The surface covered by this binder was a patch of β-strands and neighbouring loops on the bacterial UPF0225 protein HMPREF0975_02216. The strands offered aromatic and aliphatic side chains along with acidic ones, while a proline-rich loop presented a histidine and backbone groups available for hydrogen bonding.

Target sequence: MASRQAGRWEQSGSPVRAAGVRGTDPCPCGTGRAYAQCCEPFHDGAPAPTAEALMRSRYTAFVVGDEDYLFRTWHPRTRPEGPYCHPGTQWTGLSVDETVDGGVQDETGVVEFTASYRTGDGRGAVVADTLHERSRFTRRAGRWLYLDAVE

Starting minibinder, 90 residues: GLSYEERFAVRFATLMVKVLRGEKLSEFDKFELVRFYRYMSPEDAVRIYLRLAREGRLSGPPLSREELEAGARAARKAIEELLREAARRR

Here is the predicted structure of the unmutated complex.
């Protein structure tokens, strides 16, 4: 699995978006809505109205391999150099566990979430695991941005 | 600009030095270390980083060879421990 990813690194600087996430498909972020009615408008430029909406749209960007969206929604002060999407990782679910502030009128917010994924173990097997984070978000010039992990 | 692989290597090298310096690793940092390692050895990341430094293609002053090599050793050790911990959870 990992060795088959070498050719993708030679592409013209962007990872291939996951084929098959269409506007009519269920949104990967798990709201139960179609992608076109959930995260796709944000990927297309609409501002996310809340920190939770931004976090869900960033999760979906990891699923589809949208590196530009991840870059644009990461606060410049804390943004690492890309790439952000890892070959061979399949994101398989998202649970939003808690929010603190981050509403339509707020300037800051925290979202606690658990993301599930499957990945190769380097020996030909596939393993499943989770990533849990409490993430800080802040609004800058009217747009929510991911700032960093709280702990 | 840098290719996808070159950016990957720079990100990995930066994270290796974070490990060397004893900085606290977030859960995402740990996730990234293991993922980088599956696709690129720490030594390969150092080699690519140093090539970019020689070619003047990095922003700012580059990290020293000595720091990068120590970072690669520190990162390999940390990654092996993370993999052992993950195996115990399975």
């Amino acid at each position: 699995m990992a060795s088959r990813q070498a050719g993708r690194w030679e592409q013209s600087g962007s990872p291939v978006r996951a084929a098959g996430v269409r506007g009519t498909d269920p949104c990967p972020c798990g709201t139960g809505r179609a992608y076109a009615q959930c995260c796709e408008p944000f990927h297309d430029g609409a501002p996310a109205p809340t920190a939770e909406a931004l976090m869900r749209s960033r999760y979906t960007a990891f699923v589809v391999g949208d590196e530009d969206y991840l870059f644009r929604t990461w606060h410049p002060r804390t943004r690492p150099e890309g790439p952000y999407c890892h070959p061979g990782t399949q994101w398989t679910g998202l649970s939003v566990d808690e929010t603190v502030d981050g509403g339509v009128q707020d300037e800051t917010g925290v979202v606690e979430f658990t993301a599930s994924y499957r990945t190769g173990d380097g020996r030909g097997a596939v393993v499943a695991d989770t990533l849990h984070e409490r993430s800080r978000f802040t609004r800058r010039a009217g747009r929510w941005l991911y700032l960093d992990a709280v702990e | 600009g840098l290719s996808y692989e070159e950016r990957f290597a720079v990100r990995f090298a930066t994270l290796m030095v974070k490990v060397l310096r004893g900085e606290k690793l977030s859960e995402f940092d740990k996730f990234e270390l293991v993922r980088f390692y599956r696709y690129m050895s720490p030594e390969d990341a150092v080699r690519i980083y140093l090539r970019l430094a020689r070619e003047g293609r990095l922003s700012g002053p580059p990290l020293s060879r000595e720091e990068l090599e120590a970072g690669a050793r520190a990162a390999r050790k940390a990654i092996e421990e993370l993999l052992r911990e993950a195996a115990r959870r399975r």

All structures and binding outcomes described here came from computation, and none was measured in an experiment.

In the starting design, binder helix 2 laid F28 and F31 against hydrophobic target residues. Helix 1 met target W9 and the loop around P83, and binder R89 and R90 reached target D129 and V127. Each variant was compared with its parent, the best design up to that point.

The first swap, E32→Q in binder helix 2, was predicted to be harmful. The glutamate had rested against target H86, and with glutamine the binder could not be placed reliably on the target. The swap removed a charge while nearly preserving shape, but without a dependable pose the cause remained unclear. E32 stayed.

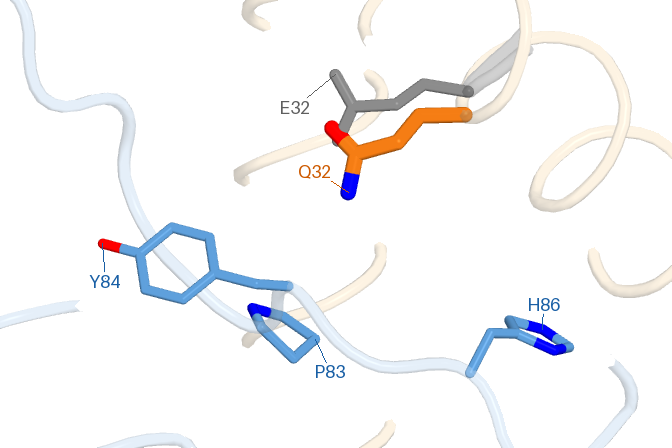
E32→Q near target P83, Y84 and H86, with the old side chain in gray, the new one in orange and target residues in blue. Dashes in these pictures mark polar contacts in a single prediction; a bond that most other predictions lack is treated as absent in the text.

F31→I, on the same helix, was also predicted to be harmful. The phenylalanine had nestled among target H86, T89, W91 and Y117, whereas the variant had no trustworthy bound arrangement. A shorter, branched side chain probably could not fill the space occupied by the ring, and the parent was kept.

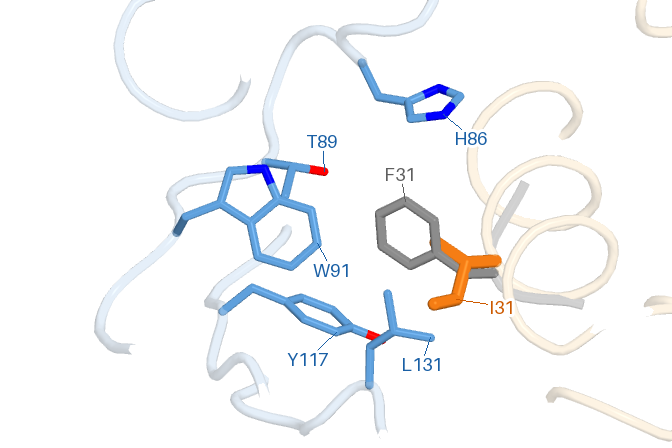
F31→I laid onto the parent's pose, with target H86, T89, W91, Y117 and L131.

The binder swap Y39→I was predicted to be harmless, ranking about level with the parent. Tyrosine had touched target W9 and hydrogen-bonded to the backbone of target G88. Isoleucine still touched W9 and made a backbone hydrogen bond with target R8, while binder Y4 lost its bond to the backbone of target C85. Gains and losses may have cancelled, and the swap was not carried forward.

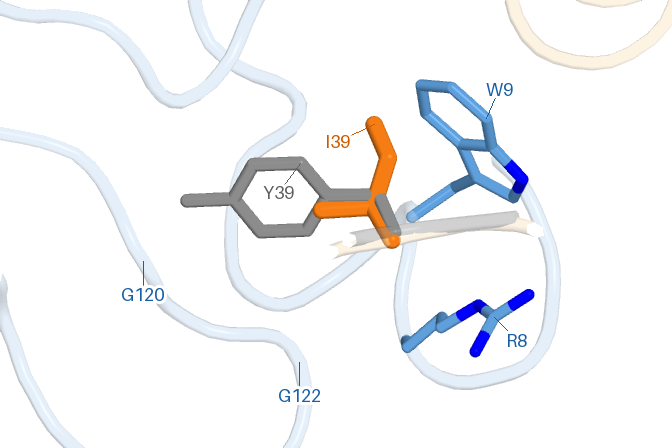
Y39→I with the old binder laid onto the new pose, beside target R8, W9, G120 and G122.

Near the start of binder helix 2, E27→Y was predicted to be harmful. The glutamate had only grazed target L131 and H132, and the tyrosine variant gave no reliable complex. The bulky ring may have been hard to accommodate, although there were no contacts to confirm this. The starting design remained the parent.

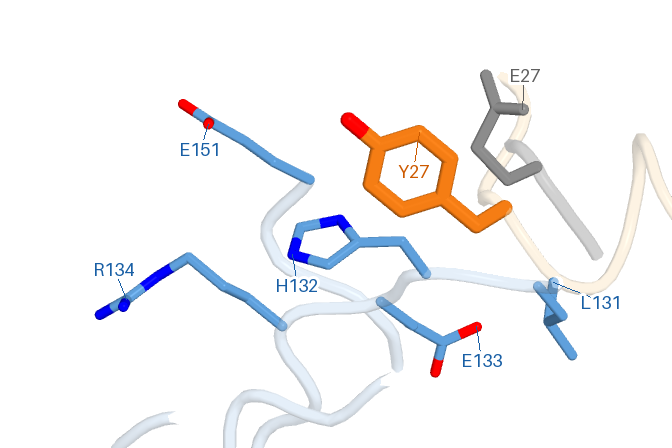
E27→Y beside target L131, H132, E133, R134 and E151.

At the same position, E27→P was predicted to be very helpful. Where glutamate had made only glancing contact, proline sat against target L131, H132, E133 and E151. Binder F28 also gained contact with target W74, and binder F31 with target L131. Proline restricts the backbone and is often well suited to the first turn of a helix. Its compact ring may have let the helix settle in a way that neither glutamate nor tyrosine allowed. This variant became the parent.

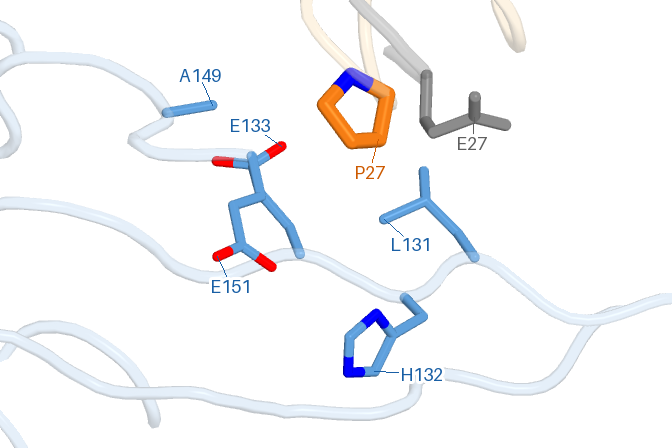
E27→P beside target L131, H132, E133, A149 and E151.

With P27 in place, E32→Q was tried again and was predicted to be helpful. In this parent the glutamate hydrogen-bonded to target H86. Glutamine kept that bond, lay against the histidine and added a hydrogen bond to the backbone of target P83. Elsewhere, binder F28 reached target Y84 and binder R90 met target V127. An amide can donate a hydrogen bond to a backbone carbonyl, which a carboxylate cannot do. Since the same swap had fared badly before, its benefit probably depended on how P27 seated the helix. Q32 was carried forward.

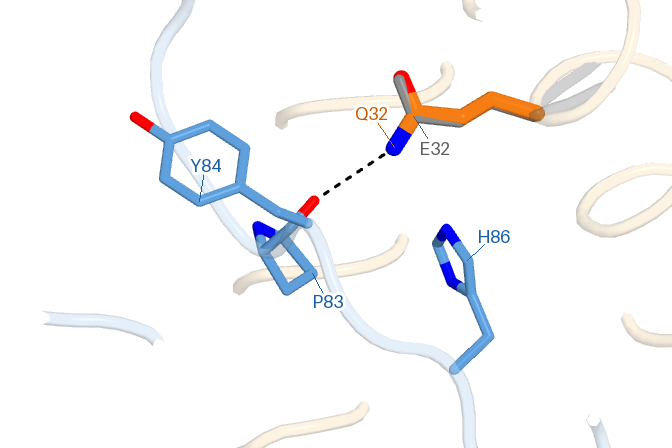
E32→Q with target P83, Y84 and H86.

In binder helix 4, the prediction for R89→Y was harmful. Arginine had formed a salt bridge with target D129, but tyrosine found no lasting partner, and binder R90 lost contact with target V127. A neutral ring was presumably a poor substitute for a positive charge facing an aspartate. R89 was retained.

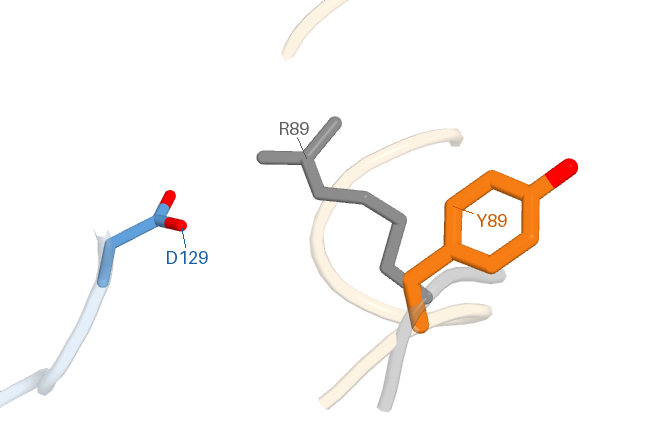
R89→Y with target D129.

The same exchange in binder helix 2, R38→Y, was predicted to be harmless. Both side chains leaned on target D121. Unlike R89, this arginine had made no salt bridge in the parent, which may explain why its charge was dispensable. With no clear gain, the parent stood.

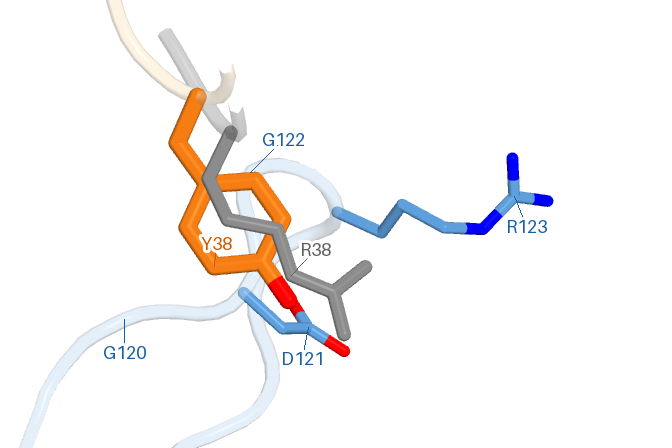
R38→Y beside target G120, D121, G122 and R123.

F28→Y added a hydroxyl to a binder ring and was predicted to be very harmful. Phenylalanine had fitted against target F62, W74 and Y84. Tyrosine kept F62 and W74 but traded the packing against Y84 for a hydrogen bond to its backbone. Binder R11 gained a bond to the backbone of target E81, while binder R90 lost target V127. The new bonds probably did not repay the cost of fitting a polar group into this aromatic cluster, and the swap was dropped.

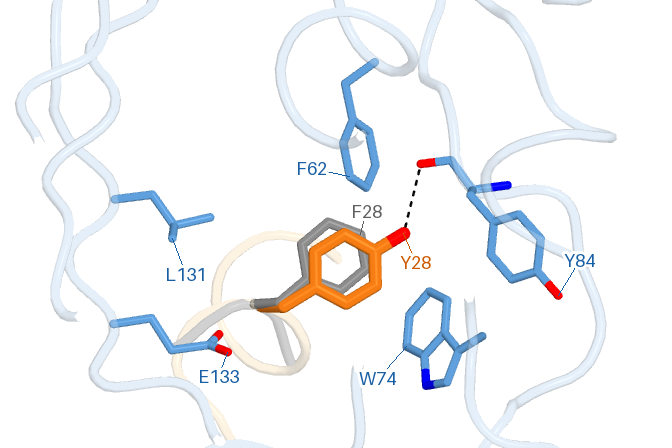
F28→Y among target F62, W74, Y84, L131 and E133.

In binder helix 1, R7→V was likewise predicted to be very harmful. Arginine had lain against target P83, and the valine variant could not be positioned with confidence. The long aliphatic stem of arginine can cover a proline ring, whereas valine is short and less favourable in a helix. Either difference could have mattered. R7 stayed.

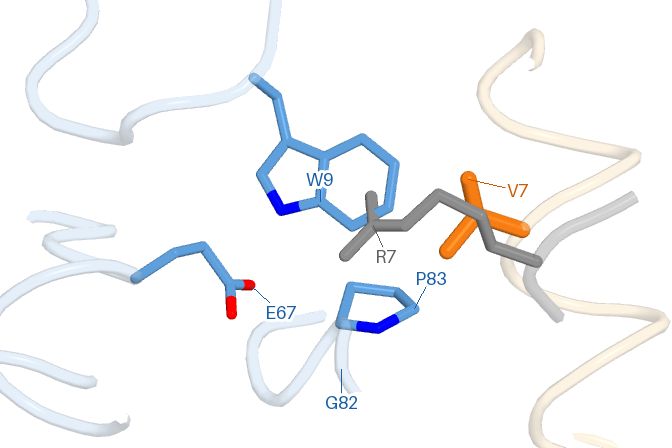
R7→V near target W9, E67, G82 and P83.

Shortening a side chain on binder helix 2 with R35→S was predicted to be harmless. Arginine had only brushed target T89 and T119, and serine touched target H86 instead. Binder R38 gained contact with target T119, while binder F31 and R90 lost target L131 and V127, respectively. These shifts seemed to balance, and the parent was unchanged.

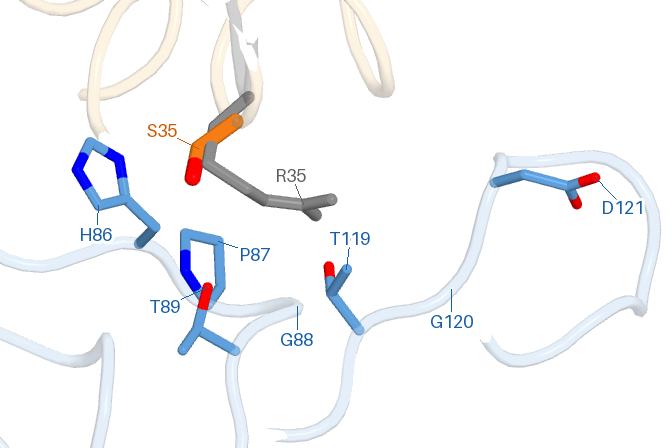
R35→S near target H86, T89, T119 and their neighbours.

P61→R, in a binder loop, also came out as harmless in the prediction. Neither residue made persistent contact with the target, so the position was probably too far from the interface to matter. The swap was not adopted.

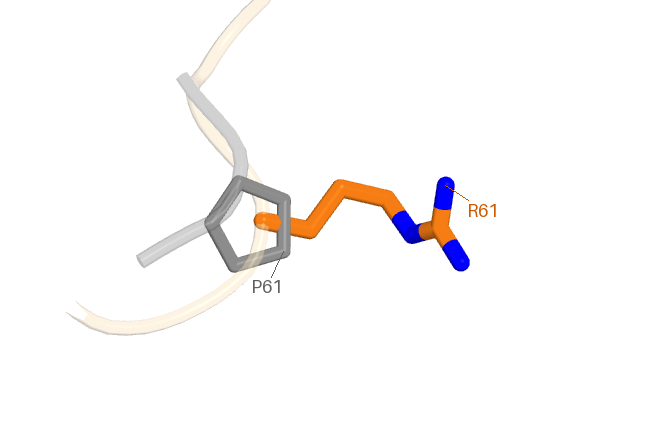
P61→R, with no target residue close enough to be drawn.

Removing a ring from binder helix 1 with F8→A was predicted to be very helpful. In this parent the phenylalanine only skimmed target P83, and alanine did the same, but binder F36 now settled against that proline. The contacts at position 8 did not explain so large a gain. One possibility is that removing bulk let F36 and the target loop approach each other, with alanine also supporting the helix. This variant, carrying A8, P27 and Q32, became the parent.

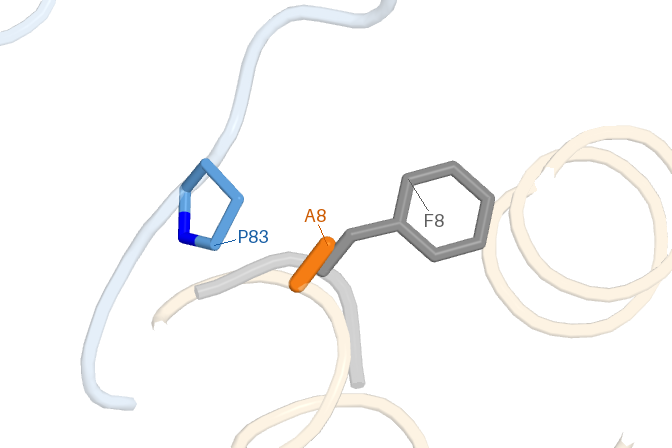
F8→A beside target P83.

On this parent, F31→V was predicted to be very harmful. The ring had spanned target T89, W91, Y117 and L131, but valine reached only Y117 and L131. Binder F28 lost target Y84, the hydrogen bond from binder Y4 moved from the target C85 backbone to H86, and that from binder R35 moved from target T119 to T89. The small side chain apparently left the site underfilled and disturbed its surroundings. F31 was kept.

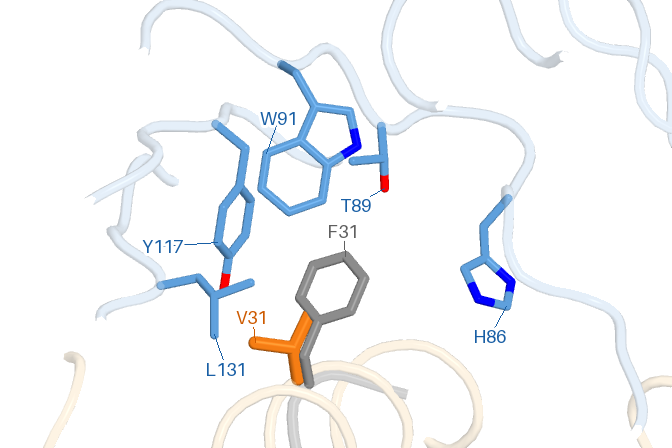
F31→V among target H86, T89, W91, Y117 and L131.

F31→I, repeated on the same parent, was predicted to be very harmful as well. Although larger than valine, isoleucine also held only target Y117 and L131, giving up T89 and W91. Binder F28 again lost target Y84, binder Y4 switched from target C85 to H86, and binder R35 lost its bond to target T119. A new bond from binder R38 to the backbone of target G120 did not compensate. Every swap at this position suggested that hydrophobicity was insufficient without the reach and flat face of the ring.

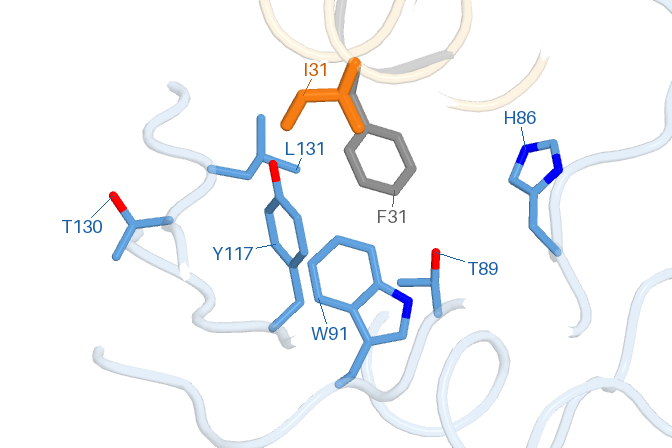
F31→I among target H86, T89, W91, Y117, T130 and L131.

The best design overall therefore carried F8→A, E27→P and E32→Q. It ranked far above the starting design, and its interface was predicted with confidence.

Final sequence: GLSYEERAAVRFATLMVKVLRGEKLSPFDKFQLVRFYRYMSPEDAVRIYLRLAREGRLSGPPLSREELEAGARAARKAIEELLREAARRR

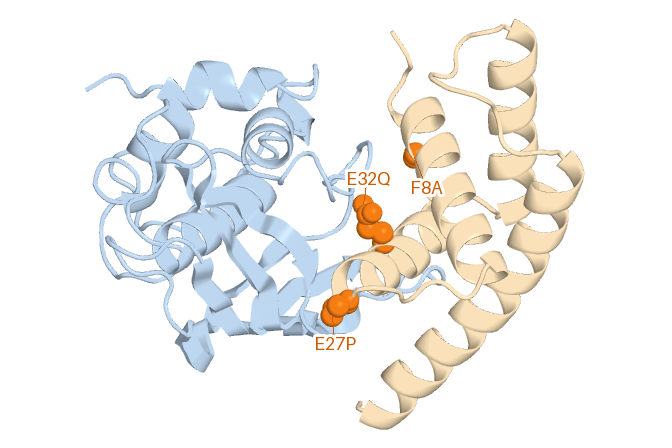
The whole final complex, with the target in pale blue, the binder in pale orange and the side chains changed by F8→A, E27→P and E32→Q as orange spheres.

Against this target, the predictions favoured a binder anchored by the phenylalanines of helix 2, with F28 against target F62, W74 and Y84, and F31 across target T89, W91, Y117 and L131. They preferred a compact proline at binder position 27, beside target H132 and E133. Once that proline was present, they favoured an amide at position 32, bonding to target H86 and the P83 backbone. Around target P83, the preferred binder combination was a long arginine at position 7, a small alanine at position 8 and the ring of F36, while a positive side chain at position 89 suited target D129.

Binder positions 35, 38, 39 and 61 tolerated the swaps tried without benefiting from them. The changes to avoid, on these predictions, were a branched aliphatic residue at 31, a ring hydroxyl at 28, tyrosine at 27 or 89, and valine at 7. Added hydrogen bonds did not rescue variants that had given up aromatic packing.